The target is an IraD/Gp25-like domain-containing protein from Acinetobacter, possibly a single domain of it. The site of interest spans a helix, the loop leading into it and a nearby strand, with both hydrophobic and charged side chains.

Target sequence: MMSCSTGQLLQDEIDSIQQSLTDILSTPLNLRIMRRNYGSRLADLIDQPVNDALIVQLYSAIYTPILRWENRISIEKIAVSNISSGGLMIDLEAVHLLSGQSLNLNIPLKMGAIA

The binder is a nanobody, starting from this sequence: DVQLVESGGGLVQAGGSLRVSCAASGRNPYFINDGWFRQAPGKEREFVAAIDRVLNEEYYADSVKGRFTISRDSAKNTVYLQMNSLKPEDTAVYYCAAGNYLRLRRITSEAKWQYWGQGTQVTVSS

Structure prediction before any mutation:
């Protein structure tokens, strides 16, 4: 259990979660030889025309990898915006499971080569 | 902006069946939950049923469980509410709603829904 003596330890955990989510969602599947199912197919999806089927695929491509790889939180709500071939904005409402604290996480993703 | 348009309402005798439909259209397709609410004369709007398109989970109010079935046709971007064994107490304006909360058992409040239709009248005669 993280100490509440400064509040800094919980914030450090939240920052770690933010980094983990960014890494999971920005990593293409099958890129890691030892962890082929790590990551997300988001980059493959955001180049496609937006329609009802794509939206379901986008939410699944966000939710499923988080459920698989980031188990310190439980996702309550996902909202996406600014969808383009260069990236998207993801807003998450979640609960930090150990503390019970509600989290509002904003995850801007850039999809493509980071120089 | 999402537009939701209900259809299929009407008059039916008690014990009968009716299916209402909700077609979604518009340029902002960022929702994953479809739901039905209803409002009887002089009463507050109440939750009826919901379906999550990502997890394919369904949730029903206790008053309709076992009699009503929510379903979705993704090809038509349409959600349905099949209402069987109808009772006069089911008489109401039925509203479809759309939103993006993932946990259906926490979405019975109107405040959790972002888009609403105009409603379709269902009348069950005794």
């Amino acid at each position: 259990m993280m100490s509440c003596s400064t509040g800094q330890l919980l914030q450090d955990e939240i920052d770690s979660i933010q980094q983990s989510l960014t890494d999971i969602l920005s990593t293409p599947l099958n890129l890691r030889i030892m962890r082929r199912n790590y990551g997300s197919r988001l980059a493959d999806l955001i180049d496609q025309p937006v329609n009802d089927a794509l939206i379901v695929q986008l939410y699944s491509a966000i939710y499923t990898p988080i459920l698989r790889w980031e188990n310190r939180i439980s996702i309550e709500k996902i909202a996406v915006s600014n969808i383009s071939s260069g990236g998207l904005m993801i807003d998450l409402e979640a609960v930090h499971l150990l503390s019970g604290q509600s989290l509002n996480l904003n995850i801007p993703l850039k999809m493509g080569a980071i120089a | 902006d999402v537009q939701l348009v209900e259809s299929g309402g009407g008059l039916v005798q008690a014990g009968g069946s009716l299916r209402v439909s909700c077609a979604a259209s518009g340029r902002n397709p960022y929702f994953i939950n479809d739901g039905w609410f209803r409002q009887a004369p002089g009463k507050e709007r109440e939750f009826v049923a919901a379906i999550d398109r990502v997890l394919n989970e369904e949730y029903y109010a206790d008053s309709v469980k076992g009699r009503f079935t929510i379903s979705r046709d993704s090809a038509k971007n349409t959600v349905y509410l099949q209402m069987n064994s109808l009772k006069p107490e089911d008489t109401a304006v039925y509203y479809c709603a759309a939103g993006n909360y993932l946990r259906l058992r926490r979405i019975t409040s109107e405040a959790k829904w972002q888009y609403w239709g105009q409603g379709t009248q269902v009348t069950v005669s005794s």

Numbering runs sequentially along each chain, without an antibody scheme. Every structure and effect here comes from computational prediction, and none has been measured. The starting nanobody has no reliable placement on the target.

## Design 1: F31->I

With F31->I in CDR1, predicted affinity decreases. An aromatic ring gives way to a smaller, branched side chain, but neither version docks convincingly, so contacts cannot explain the drop.

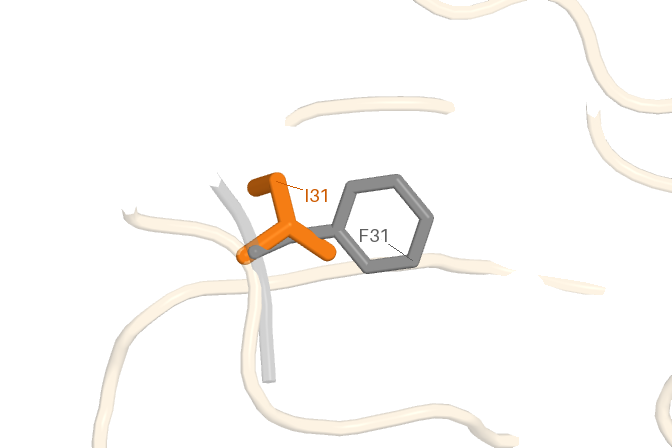
F31->I with the old binder laid onto the new pose, the old side chain gray and the new orange; target residues, blue in these close-ups, are too distant to appear. Throughout, dashed lines are the polar contacts of just the one model drawn; the text counts only contacts that most of the models share.

## Design 2: Y30->W + R53->T

Y30->W + R53->T is predicted to diminish binding. The pair enlarges a CDR1 ring and removes a CDR2 charge. The placement is still uncertain, and the two effects cannot be separated.

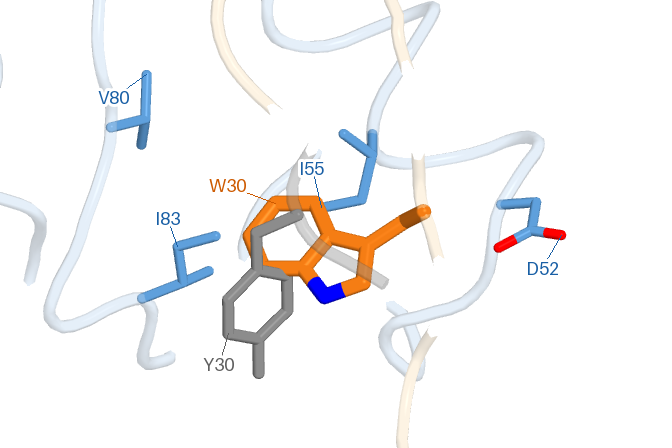
Y30->W near target D52, I55, V80 and I83, with the old binder laid onto the new pose.

## Design 3: Y101->A + L104->I

With Y101->A + L104->I, both in CDR3, the modelled interaction gets much stronger, and a well-defined complex appears. Binder A101 sits against target K77 and A79. Binder I104 rests on target Y63, I75 and E76, and its backbone hydrogen-bonds to that of E76.

A small residue may let CDR3 approach the target strand, and beta-branched isoleucine suits an extended backbone, but neither replacement is tested alone. Both carry forward in what is now the best design so far.

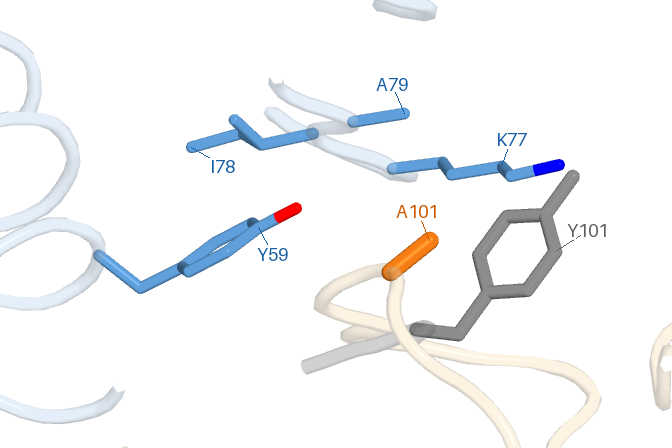
Y101->A near target Y59, K77, I78 and A79, with the old binder laid onto the new pose.

## Design 4: Y30->H + I104->V

Y30->H + I104->V leaves predicted affinity essentially unchanged. Binder H30 still covers target V50, N51 and I55, and hydrogen-bonds to the backbone of D52, which tyrosine lay against. V104 keeps isoleucine's contacts, and binder R105 now reaches target E76. Preserving a ring and a branched hydrophobe seems tolerable, though the effects could offset each other. The pair is not kept.

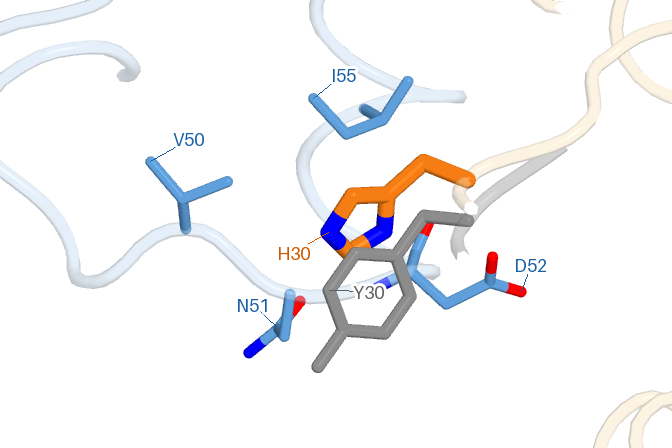
Y30->H beside target V50, N51, D52 and I55.

## Design 5: L55->Q

L55->Q in CDR2 ranks lower than the best design so far. Leucine leans on target Y63, and glutamine keeps that contact while adding a hydrogen bond to it. The new bond may not repay the cost of taking a polar amide out of water.

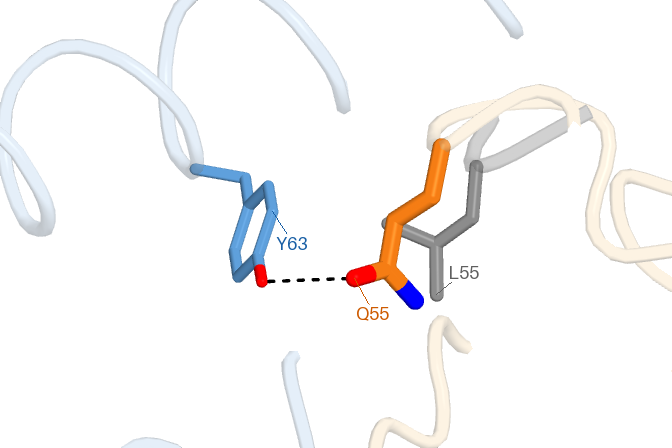
L55->Q beside target Y63.

## Design 6: L55->W + N100->G

After L55->W + N100->G, predicted affinity decreases sharply and the nanobody no longer docks reliably. Binder L55 had met target Y63, and the backbone of binder N100 had bonded to target Y59. Tryptophan may be too bulky, or glycine may loosen CDR3.

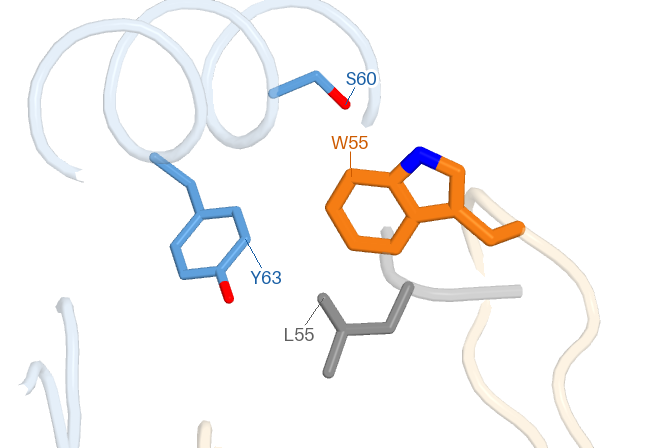
L55->W near target S60 and Y63, with the variant laid onto the earlier design's pose.

## Design 7: Y30->D + I104->Q

Y30->D + I104->Q makes the modelled interaction much weaker, with no dependable placement. Aspartate brings a negative charge to where binder Y30 covered target V50, N51, I55 and the acidic D52. Glutamine brings a polar group to where binder I104 met target Y63 and I75. Either mismatch could be responsible.

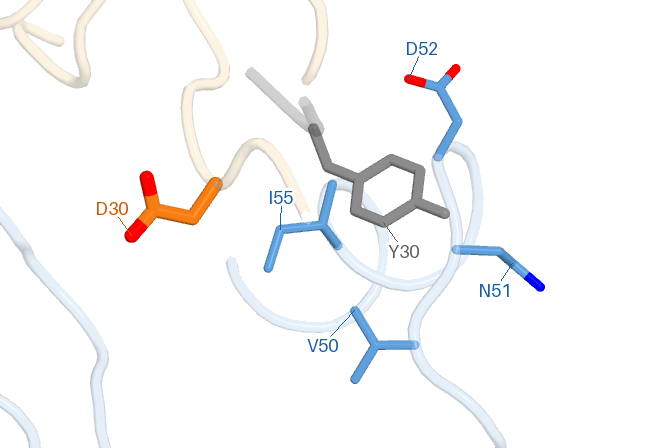
Y30->D near target V50, N51, D52 and I55, with the variant laid onto the earlier design's pose.

## Design 8: R103->Y

R103->Y in CDR3 is predicted to boost binding. Arginine holds a positive charge close to target K77, whereas tyrosine lies along that lysine and hydrogen-bonds to it. Trading repulsion for a favorable contact is the likely explanation. Y103 joins the best design so far.

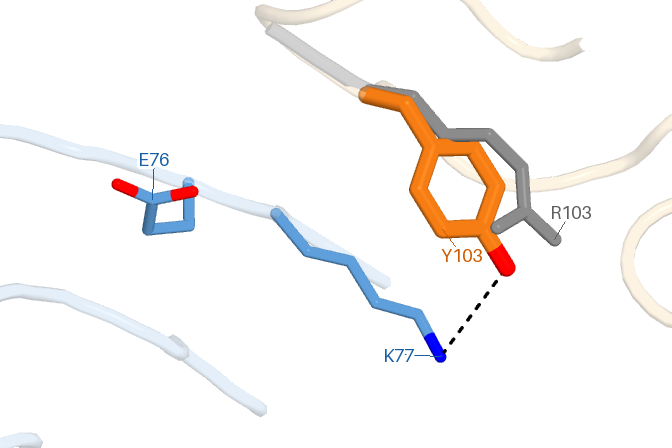
R103->Y beside target E76 and K77.

## Design 9: L102->T

With L102->T in CDR3, predicted affinity decreases steeply. Leucine nestles among target Y59, Y63 and I78 and forms a backbone hydrogen bond with I78. Threonine keeps only that bond, probably being too short and polar to fill the space. Binder V54 and I104 also lose side-chain contact with target V56 and E76, respectively, although binder S74 gains a hydrogen bond to target D52.

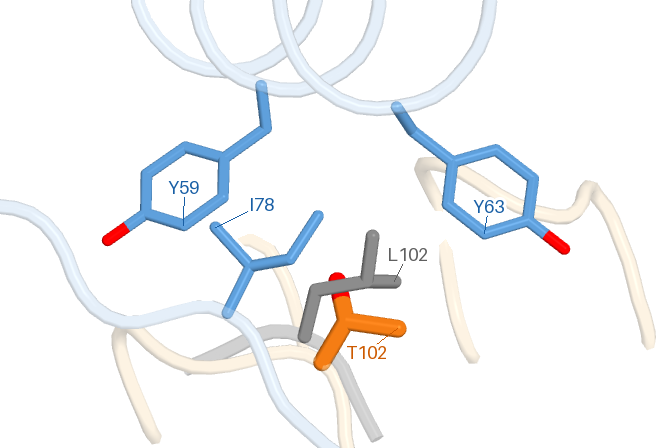
L102->T beside target Y59, Y63 and I78.

## Design 10: F31->W

F31->W weakens the modelled interaction. Phenylalanine only grazes target I55, and tryptophan finds no consistent partner. Binder A101 gains contact with target K77, but binder I32 leaves target I55 and binder R53 loses its salt bridge to target D52. The larger ring may unsettle neighboring loops.

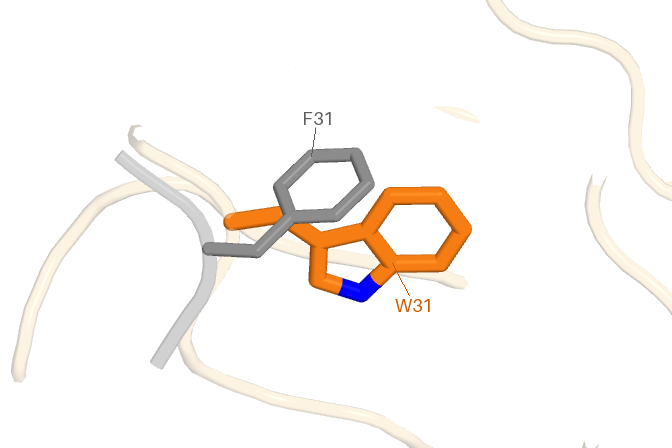
F31->W, with no target residue close enough to be drawn.

## Design 11: Y30->Q

Y30->Q ranks lower. Tyrosine sits firmly on target I55, while glutamine merely brushes V50, D52 and I55. Binder A101 again picks up target K77, but the I32 contact with target I55, the R53 salt bridge and the V54 contact with target V56 all disappear. The ring may help seat this side of the nanobody.

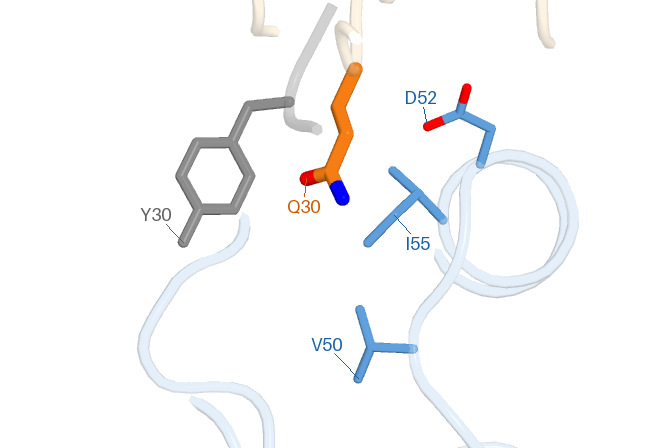
Y30->Q near target V50, D52 and I55, with the old binder laid onto the new pose.

## Design 12: R53->A

For R53->A, predicted affinity decreases. Arginine forms a salt bridge with target D52, hydrogen-bonds to its backbone and lies across V56. Alanine keeps just a faint touch on V56, suggesting that both charge and reach matter. Binder I32 also slips off target I55, while A101 gains target K77.

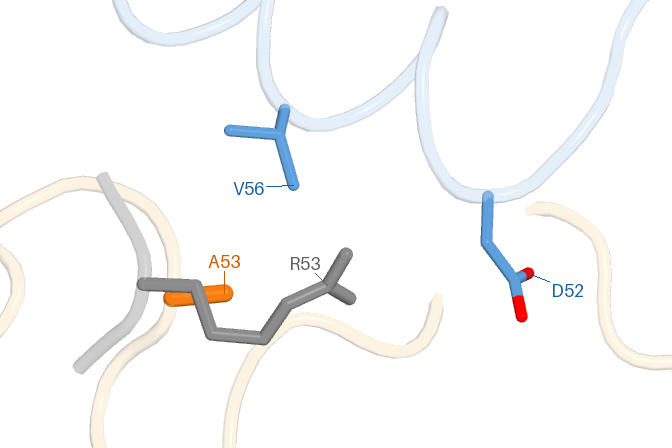
R53->A beside target D52 and V56.

## Design 13: L102->Q

L102->Q is predicted to diminish binding greatly. Glutamine retains target Y59 and the backbone bond to I78, but loses leucine's side-chain contacts with Y63 and I78. Binder V54, L55 and A101 lose target V56, Y63 and A79, respectively, while S74 bonds to target D52. Glutamine is longer than threonine yet also fares poorly, which points to a need for hydrophobic bulk.

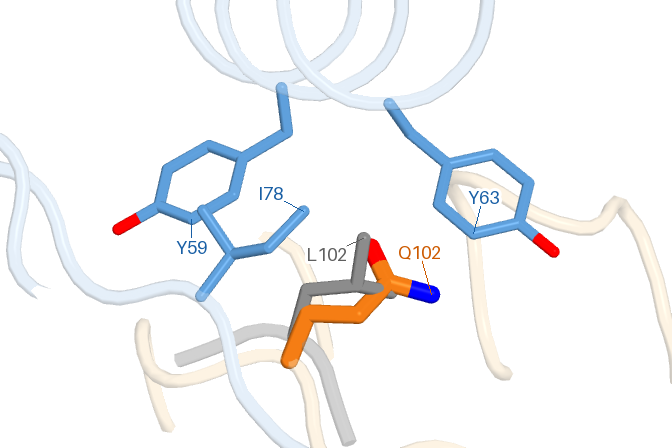
L102->Q beside target Y59, Y63 and I78.

## Design 14: N100->R

With N100->R, the modelled interaction gets stronger. Both residues hydrogen-bond to target Y59 through their backbone, and the arginine side chain adds no direct contact. Binder S74 gains its bond to target D52, but that also appears in lower-ranked designs, so the contacts do not really explain the gain. R100 is carried into the best design so far.

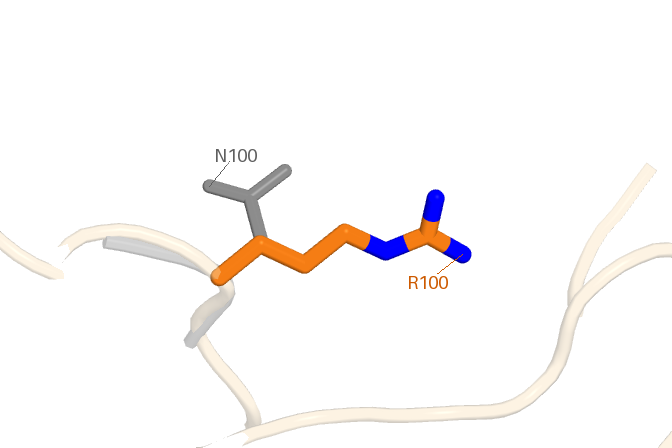
N100->R, with no target residue close enough to be drawn.

## Design 15: Y30->F + L102->D

Y30->F + L102->D ranks far lower, and the docking becomes unreliable. Position 30 loses only a hydroxyl, whereas position 102 gains a charge where leucine met target Y59, Y63 and I78. Earlier results make aspartate the likelier cause, though this pair cannot prove it.

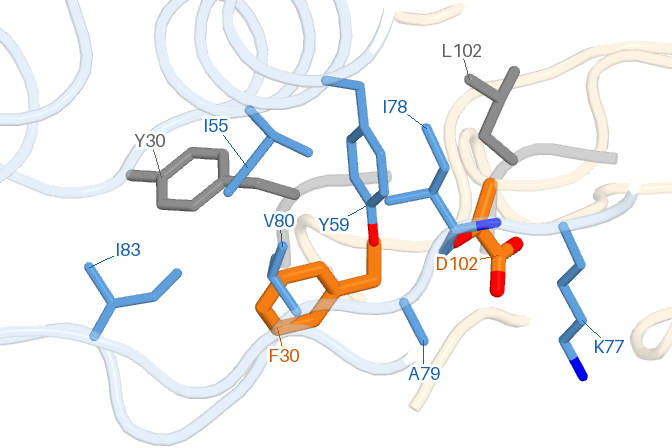
L102->D and Y30->F with target I55, Y59, K77, I78, A79, V80 and I83.

## Design 16: I32->R + L55->Y

Under I32->R + L55->Y, predicted affinity decreases heavily and no clear binding position remains. Binder I32 had fitted against target I55, V56 and Y59, an unpromising place for a long, charged side chain. Tyrosine at binder position 55 might also crowd target Y63.

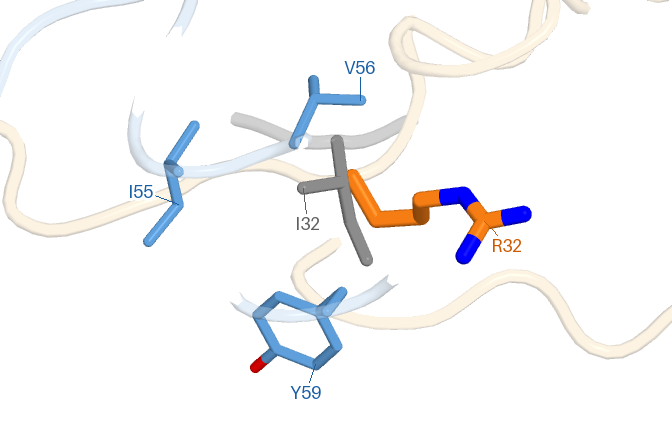
I32->R near target I55, V56 and Y59, with the variant laid onto the earlier design's pose.

## Design 17: Y30->N

Y30->N makes the modelled interaction much weaker. Tyrosine spans target V50, N51, D52 and I55, but asparagine reaches only I55. Binder R53 and S74 also lose hydrogen bonds to target D52. As with glutamine, an amide seems a poor substitute for a broad ring.

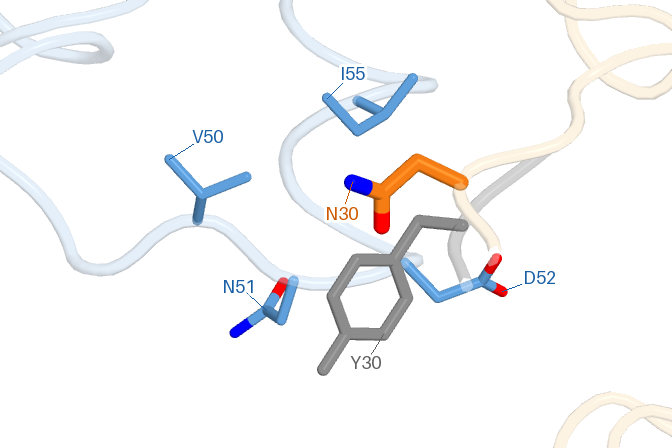
Y30->N beside target V50, N51, D52 and I55.

## Design 18: R100->Y + L102->T

R100->Y + L102->T is predicted to diminish binding substantially. Binder Y100 keeps the backbone bond to target Y59. T102 still meets target Y59 and I78 but misses Y63, and binder Y103 loses its hydrogen bond to target K77, while S74 comes to rest against target D52. Threonine alone was already very costly, so little can be concluded about Y100.

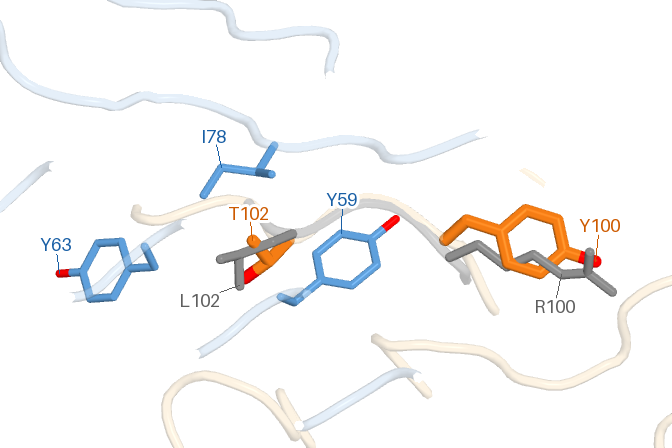
L102->T and R100->Y with target Y59, Y63 and I78.

## What this target wants from a binder

The best design overall is design 14, carrying N100->R + Y101->A + R103->Y + L104->I. It ranks far higher than the start and has a confidently predicted interface.

Final sequence: DVQLVESGGGLVQAGGSLRVSCAASGRNPYFINDGWFRQAPGKEREFVAAIDRVLNEEYYADSVKGRFTISRDSAKNTVYLQMNSLKPEDTAVYYCAAGRALYIRRITSEAKWQYWGQGTQVTVSS

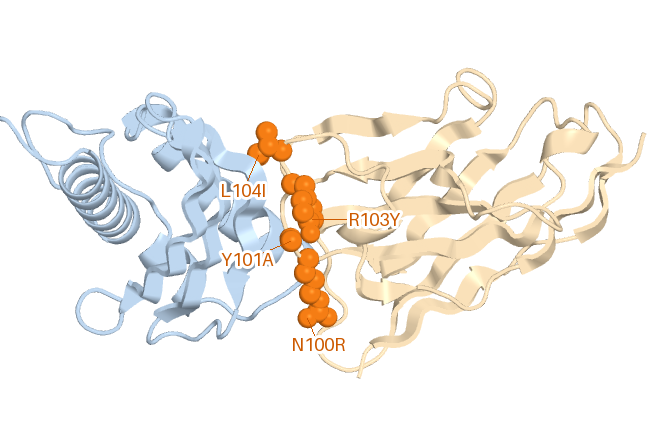
The final complex, with the target pale blue, the binder pale orange and side chains that differ from the start as orange spheres.

The predictions favor a CDR3 that runs along the target strand, with backbone hydrogen bonds from binder L102 to target I78 and from binder I104 to target E76. They favor leucine at 102, filling the space among target Y59, Y63 and I78, and a neutral tyrosine at 103 beside target K77. A small residue at 101 and a branched hydrophobe at 104 are supported as a pair. Arginine is preferred to asparagine at 100, for unclear reasons.

Along the target helix, the models favor a ring at binder position 30 and arginine at 53, which joins framework R72 and S74 around target D52. Binder I32, V54 and L55 supply hydrophobic contact with target I55, V56, Y59 and Y63, and F31 is best left alone.

The predictions argue against polar residues at binder position 102, amides at 30 or 55, a positive charge facing target K77, and removing the arginine that grips target D52. Large aromatics at binder position 55 and charges at 30 or 32 also look risky, though they appear only alongside other replacements.